# Mutating an Antibody Fv Against Universal Stress Protein UspA

Target, UspA from Halobacteria: MSRILLPVGLDEQRTERAAEVLSSLPGDPADLEVVALDVVREFDVTGEGEFSSDEVFEKREFPESAEAIIADLEAEGTTVEKRREHGDPAETILEVADEIDADFIVMSGRERSPTGKALFGSVMQSVLLSADCPVVSAID

Starting Fv, numbered sequentially along each chain: VH: EVQLLESGGGLVQPGGSLRLSCAASGFTFSYYRMSWVRQAPGKGLEWVSAINGSLGSTYYADSVKGRFTISRDNSKNTLYLQMNSLRAEDTAVYYCAKRGSAFDYWGQGTLVTVSS VL: DIQMTQSPSSLSASVGDRVTITCRASQSIVIKLNWYQQKPGKAPKLLIYAADELLSGVPSRFSGSGSGTDFTLTISSLQPEDFATYYCQQGLNYKTLTFGQGTKVEIK

Predicted complex (target, then binder):
Amino acid sequence: MSRILLPVGLDEQRTERAAEVLSSLPGDPADLEVVALDVVREFDVTGEGEFSSDEVFEKREFPESAEAIIADLEAEGTTVEKRREHGDPAETILEVADEIDADFIVMSGRERSPTGKALFGSVMQSVLLSADCPVVSAID
Amino acid sequence: EVQLLESGGGLVQPGGSLRLSCAASGFTFSYYRMSWVRQAPGKGLEWVSAINGSLGSTYYADSVKGRFTISRDNSKNTLYLQMNSLRAEDTAVYYCAKRGSAFDYWGQGTLVTVSS
Amino acid sequence: DIQMTQSPSSLSASVGDRVTITCRASQSIVIKLNWYQQKPGKAPKLLIYAADELLSGVPSRFSGSGSGTDFTLTISSLQPEDFATYYCQQGLNYKTLTFGQGTKVEIK
């Protein structure tokens, strides 16, 4: 039985690619236990906007695109637990991986944004540098 | 408005114990990692300990492992530091700090003096 | 543990000067580098997180740069209220946070 952390909700395309990597792993899908982790990114809590990240976290539902991916995994016999956390994406991914004693973290390595310094790029780099377990990703 | 108020500092002999408290308000306490950071007189900042919000994981600097215990009561919005087997080098102002992406809010600090 | 080394340990400057402070990590911390300002008798204040993200309410004369192991805090035109001690802090190793030793900025 393999326990897998699957970060979701940062980027729909990355979540879909990570799920494809997960589905391509050797072995029986029924031998997988997946924690689908939605991390609500912190905002500057001293900002002058109407909503803090606390309020966003309370109001935000689990991503619908991730729900579809979870349904597909469950249809293959995979056990999936949904998990929501508030915090820094990389730090939270690493903390949850430690907590659940994950065998793997499954993420996409592809940059999303044309802005040059995409947030997902630094999240992947931070996870790779600090993870105590293997990180499995598609890289192009 | 985020507010953090430390208490429980004082003068204690080597080998003694103190319990520090930090009352928090103005944010959803259980969502955030909390830390103690200390500063010896005339010296720099030293991270001491952290506790995760809802997960409950605790972390300690090597200098305090086995002697200090961090805890929290999310129902009372209060962070604690139990300090045992105190040494002269533990003399410092102890700050309670909220961790978002960084330590974005700090208390005013409470002074702990360990002296004969 | 990730060691953080600031340079210089102290400097003297005049109002209006451009000031730079460097921070070097003993290993890559990606962009997980924060800067704090502390005035005597006061708690530290966060200025910059994630290497270059200015906290709301911090004057635009402050800026941060760098990634990997080498980071810089710049004050483009020093003001009287900027005389303080500045600390960098790595946030990559969430199990053991570390601060630089500090840089004291004094009036010339």

All structures and outcomes below were computed by prediction, and none was confirmed by experiment.

## VH Leu55Phe and Tyr105Phe

The first design combined VH Leu55Phe with VH Tyr105Phe. The leucine, in CDR-H2, grazed target Arg83, Glu85, Glu95 and Glu99, while the CDR-H3 tyrosine had no steady partner. Predicted affinity decreased sharply, and the complex could not be modelled reliably. A rigid ring may have fitted poorly at position 55, but neither mutation was tested alone.

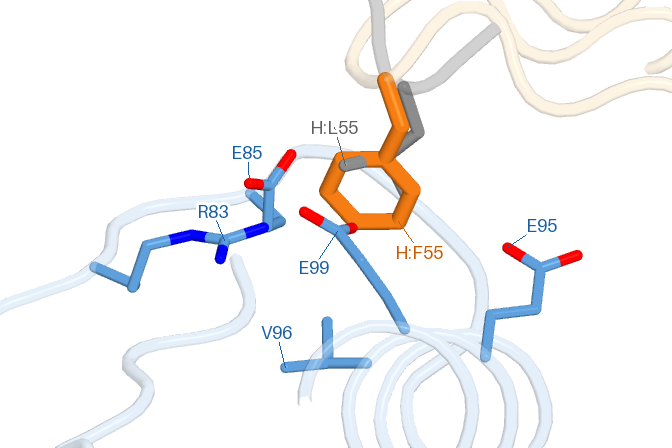
VH Leu55Phe, with the old side chain gray, the new one orange, and target Arg83, Glu85, Glu95, Val96 and Glu99 blue. The close-ups each come from a single predicted structure, whose polar contacts are dashed; the text follows the consensus of the predictions, so the two can differ.

## VH Arg99Ser and Tyr105Glu

In CDR-H3, VH Arg99Ser replaced an arginine that formed a salt bridge with target Glu91, and VH Tyr105Glu changed the unengaged tyrosine. This design was far inferior by the score, and its placement was uncertain. Removing a positive charge and adding a negative one probably suited this acidic surface poorly.

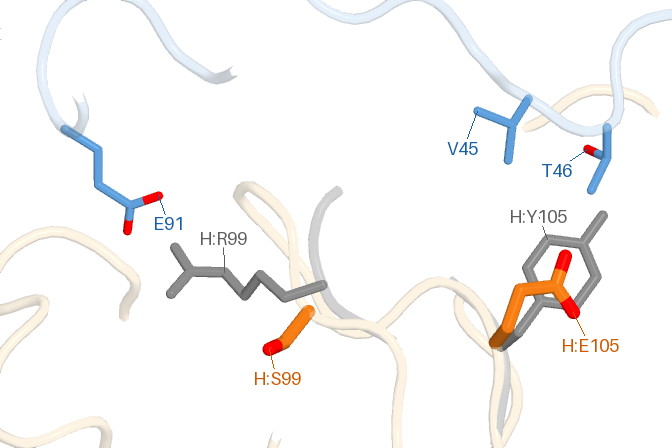
VH Arg99Ser and Tyr105Glu, overlaid on the earlier pose, with target Val45, Thr46 and Glu91.

## VL Leu92Asp

VL Leu92Asp altered a CDR-L3 leucine that rested against target Ser126 and Leu129. It was predicted to weaken binding greatly. No dependable structure emerged, but a carboxylate would likely be costly to bury beside a target leucine.

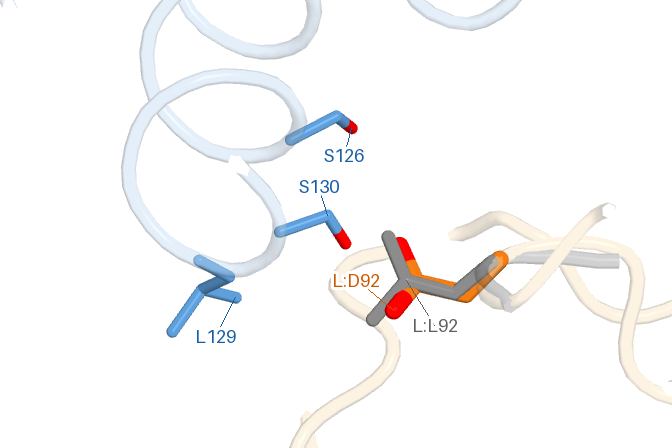
VL Leu92Asp, overlaid on the earlier pose, with target Ser126, Leu129 and Ser130.

## VL Leu55Arg

VL Leu55Arg replaced a CDR-L2 leucine in light contact with target Asp44 and Thr46. Predicted affinity decreased, and the binding geometry became uncertain. Arginine might have been expected to pair with the aspartate, so the contacts did not explain the loss.

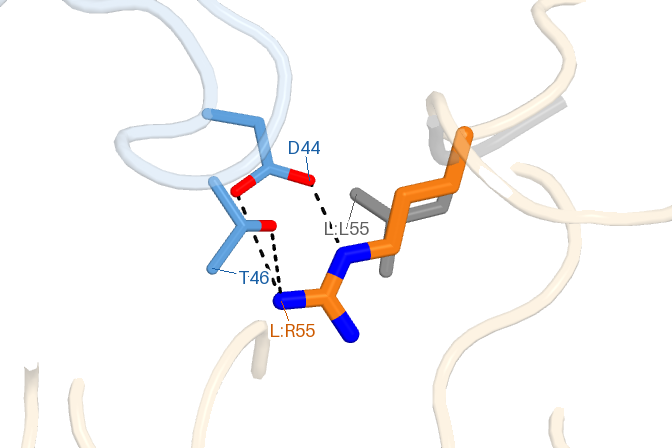
VL Leu55Arg beside target Asp44 and Thr46.

## VH Ser101Lys and Asp104Trp, VL Ser56His

This design joined VH Ser101Lys and Asp104Trp in CDR-H3 with VL Ser56His in CDR-L2. VH Ser101 brushed target Glu42, VH Asp104 had no stable contact, and the backbone of VL Ser56 hydrogen-bonded to target Asp44. The combination was predicted to impair binding severely. Three larger side chains may have crowded the interface, although no reliable model showed this.

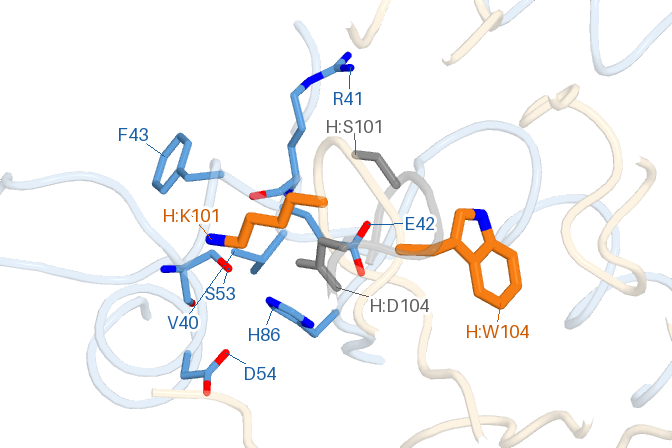
VH Ser101Lys and Asp104Trp, overlaid on the earlier pose, with target residues including Arg41, Glu42 and Phe43.

## VH Thr28Gly and Tyr32Lys, VL Tyr94Leu

VH Thr28Gly and Tyr32Lys changed two CDR-H1 residues that hydrogen-bonded to target Asp54, the tyrosine also lying against target Glu42 and His86. VL Tyr94Leu replaced a CDR-L3 ring that covered target Glu91, Leu94 and Glu95. Predicted affinity decreased steeply, leaving no trustworthy complex. Losing both rings and the side-chain hydrogen bonds plausibly loosened two separate patches.

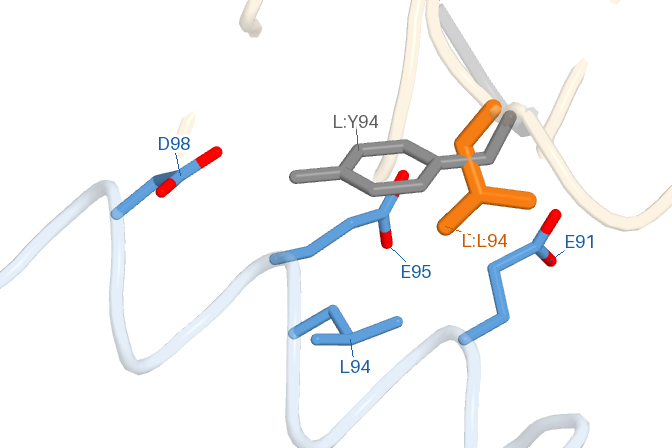
VL Tyr94Leu, overlaid on the earlier pose, with target Glu91, Leu94, Glu95 and Asp98.

## VL Leu92Tyr

VL Leu92Tyr put an aromatic ring in place of the leucine against target Ser126 and Leu129. The result was far inferior by the score and could not be placed with confidence. Taken with the aspartate variant, this suggested a site suited to a nonpolar side chain of moderate size. The starting Fv remained the working design.

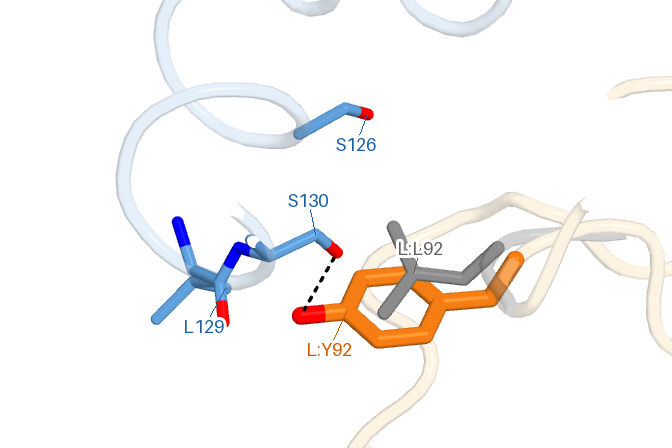
VL Leu92Tyr beside target Ser126, Leu129 and Ser130.

## VH Ser101Asp, VL Ile31Asn and Lys32His

VH Ser101Asp changed the serine near target Glu42. In CDR-L1, VL Ile31Asn replaced an isoleucine resting on target Ser122, and VL Lys32His replaced a lysine salt-bridged to target Asp88. Predicted affinity increased, and all three mutations entered the working design.

VH Asp101 lay against target Phe43 and Asp88 and hydrogen-bonded to the latter's backbone. VL His32 hydrogen-bonded to target Ser126, while VL Asn31 only skimmed target Ser122. Elsewhere, VH Arg33 and the VH Gly100 backbone gained hydrogen bonds to target Thr92 and Glu42, respectively, and VL Asp52 lost its salt bridge to target Lys117. The gains apparently outweighed the lost ion pairs and the new aspartate's closeness to target carboxylates, but no single mutation could be credited.

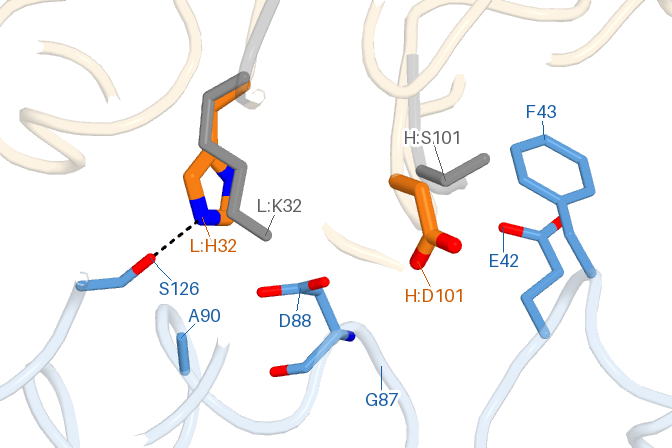
VH Ser101Asp and VL Lys32His with target residues including Glu42, Phe43, Asp88 and Ser126.

## VH Ser57Tyr and Asp104Ser

VH Ser57Tyr enlarged a CDR-H2 residue with no regular partner. VH Asp104Ser replaced an aspartate that now touched target Phe43 and sat near the like charge of target Glu42. The pair was predicted to strengthen binding and was carried forward.

VH Tyr57 reached target Glu99, which also gained a hydrogen bond from VH Asn52. VH Ser104 stayed against target Phe43 and hydrogen-bonded to Glu42. Relief of repulsion, the added ring contact, or both could have been responsible.

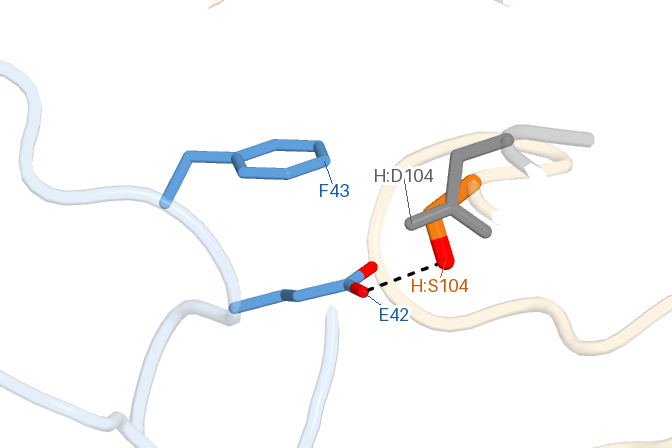
VH Asp104Ser beside target Glu42 and Phe43.

## VH Tyr32Met, VL Leu55Lys and Leu92Ile

VH Tyr32Met replaced a tyrosine then hydrogen-bonded to target Ser53, Asp54 and His86. VL Leu55Lys and Leu92Ile changed leucines touching target Phe43 and Ser126, respectively. By the score, this was inferior to the working design.

VH Met32 retained only target His86, VL Lys55 found no lasting partner, and VL Ile92 made glancing contact with target Ser126 and Ser130. A salt bridge between VH Asp101 and target Arg41 also disappeared. Any of these losses might have contributed.

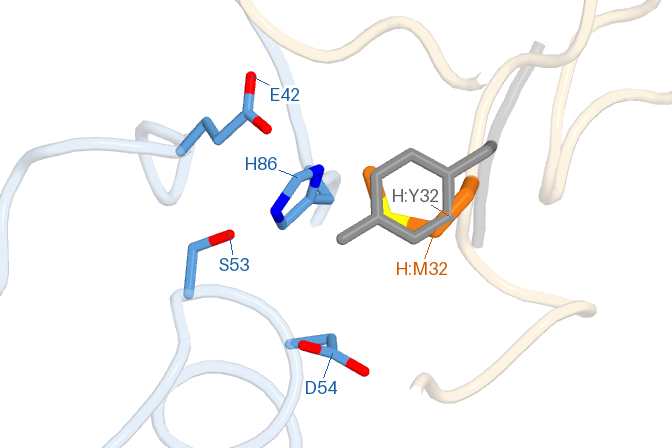
VH Tyr32Met with target Glu42, Ser53, Asp54 and His86.

## VL Leu55Ala

VL Leu55Ala shortened the leucine lying against target Phe43. It was predicted to impair binding. Alanine made no consistent contact, and hydrogen bonds to target Glu42 and Glu99 were lost elsewhere. Since designs with arginine or lysine here had also fallen behind, the position seemed to favor a nonpolar side chain with some reach.

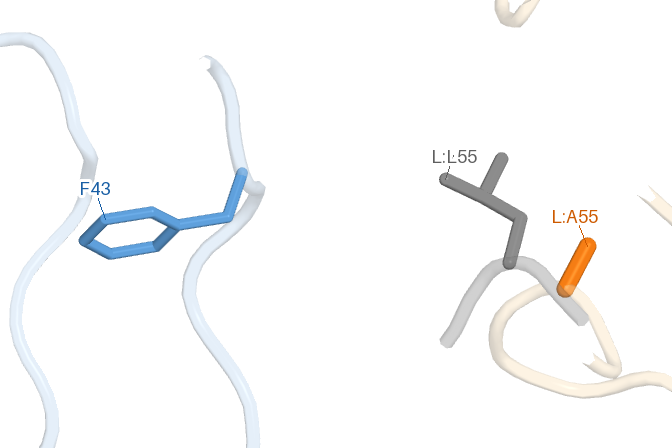
VL Leu55Ala beside target Phe43.

## VL Tyr94Trp

VL Tyr94Trp enlarged the ring that covered target Glu91, Leu94 and Glu95 and, at this stage, hydrogen-bonded to target Asp98. Predicted affinity was essentially unchanged, and the working design kept tyrosine. Tryptophan preserved contact with target Glu91 and Leu94, suggesting that an aromatic face mattered more than the hydrogen bond.

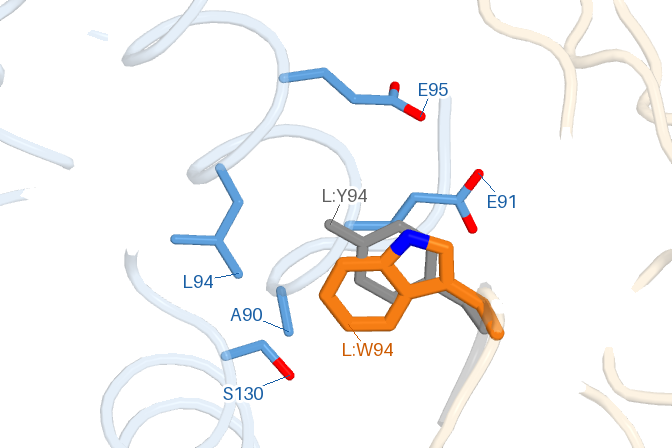
VL Tyr94Trp, with the earlier binder overlaid on the new pose, near target Glu91, Leu94 and Glu95.

## VH Arg33Thr

VH Arg33Thr replaced a CDR-H1 arginine that formed a salt bridge with target Glu95 and a hydrogen bond to the backbone of target His86. The mutation was predicted to improve binding and joined the working design.

VH Thr33 hydrogen-bonded through its backbone to target Glu42. VH Leu55 and Tyr57 settled against target Glu95, and the VH Tyr31 backbone bonded to target His86, although VH Tyr32 and Asn52 lost bonds to target His86 and Glu99, respectively. The smaller residue may have let its neighbors fit more closely, repaying the lost salt bridge.

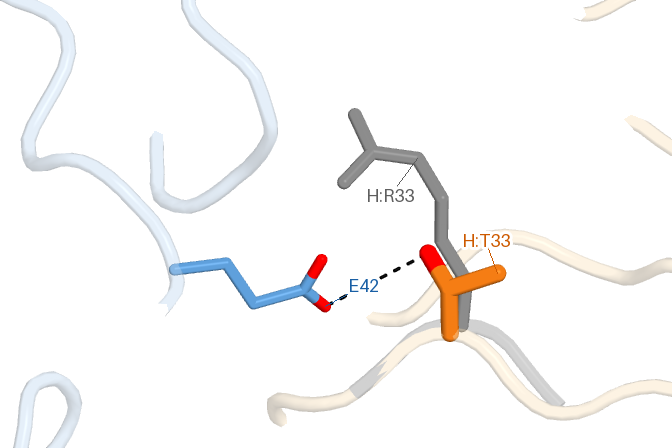
VH Arg33Thr, with the earlier binder overlaid on the new pose, beside target Glu42.

## VH Tyr32Ser and Ala102Ile, VL Asn31Arg

VH Tyr32Ser removed the ring engaging target Glu42, Ser53, Asp54 and His86. VH Ala102Ile and VL Asn31Arg enlarged residues that only grazed target Asp44 and Ser122, respectively. A large decrease in predicted affinity followed, with no credible binding geometry. Loss of the tyrosine was a plausible cause, though crowding could not be excluded.

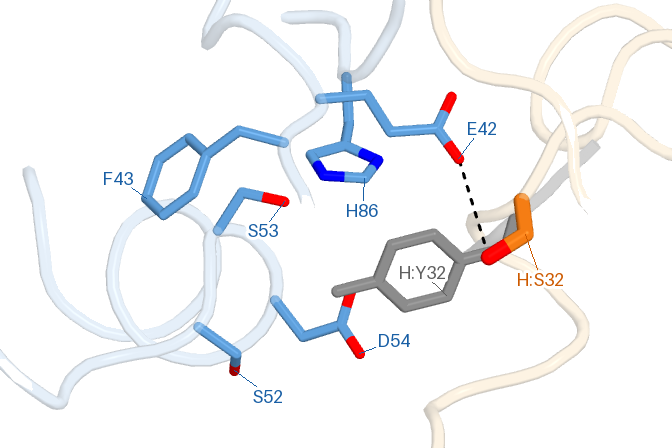
VH Tyr32Ser with target residues including Glu42, Ser53, Asp54 and His86.

## VH Asn52Thr and Ser104Pro, VL Val30Glu

VH Asn52Thr and Ser104Pro changed residues hydrogen-bonded to target Glu95 and Asp44, respectively, while VL Val30Glu replaced a valine against target Ser122 and Gln125. The design was far inferior by the score, and its contacts could not be assigned. Lost hydrogen bonds, a proline-constrained CDR-H3 and added negative charge were all possible reasons.

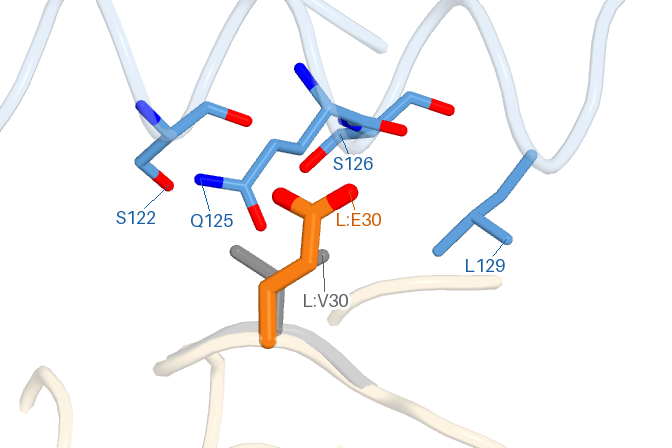
VL Val30Glu, overlaid on the earlier pose, with target Ser122, Gln125, Ser126 and Leu129.

## The resulting Fv

The best design carried VH Arg33Thr, Ser57Tyr, Ser101Asp and Asp104Ser, with VL Ile31Asn and Lys32His. It was far superior to the starting Fv by the score, and its interface was predicted with confidence.

Final sequence: VH: EVQLLESGGGLVQPGGSLRLSCAASGFTFSYYTMSWVRQAPGKGLEWVSAINGSLGYTYYADSVKGRFTISRDNSKNTLYLQMNSLRAEDTAVYYCAKRGDAFSYWGQGTLVTVSS VL: DIQMTQSPSSLSASVGDRVTITCRASQSIVNHLNWYQQKPGKAPKLLIYAADELLSGVPSRFSGSGSGTDFTLTISSLQPEDFATYYCQQGLNYKTLTFGQGTKVEIK

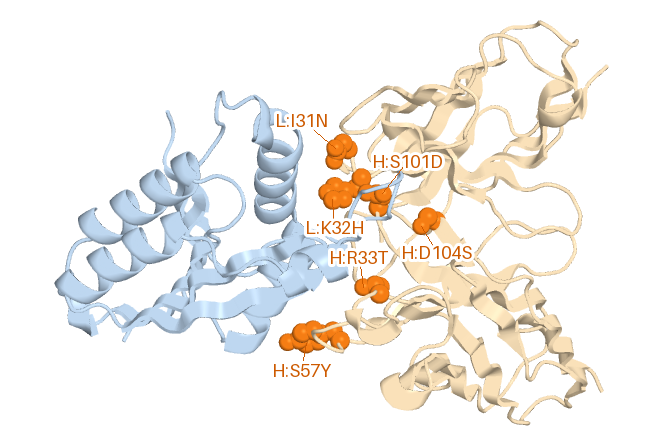
The whole final complex, with the target pale blue, the binder pale orange and the mutated side chains as orange spheres.

## What the predictions favored

On this largely acidic surface, the predictions favored aromatic rings and neutral hydrogen-bond donors. VH Tyr31 and Tyr32 covered the patch around target Asp54 and His86, while VH Asn52, Tyr57 and Tyr59 engaged the helix bearing target Glu95 and Glu99. Small polar residues served at VH 33 and 104, although only the threonine was tested alone.

Charge appeared useful where it had a well-placed partner: VH Lys98 with target Asp44, VH Arg99 with target Glu42 and Glu91, and VH Asp101 with target Arg41. In VL, the predictions favored leucine at 55 and 92 and either tyrosine or tryptophan at 94, with Val30 and His32 lying along the helix from target Ser122 to Ser126.

The changes to avoid were aspartate or tyrosine at VL 92 and a charged or very short side chain at VL 55. Designs lacking VH Tyr32 or Arg99 also fell behind, though always with other mutations present. Positive charge was no general remedy for the target's acidity, since predicted affinity decreased in every design that introduced a lysine or arginine.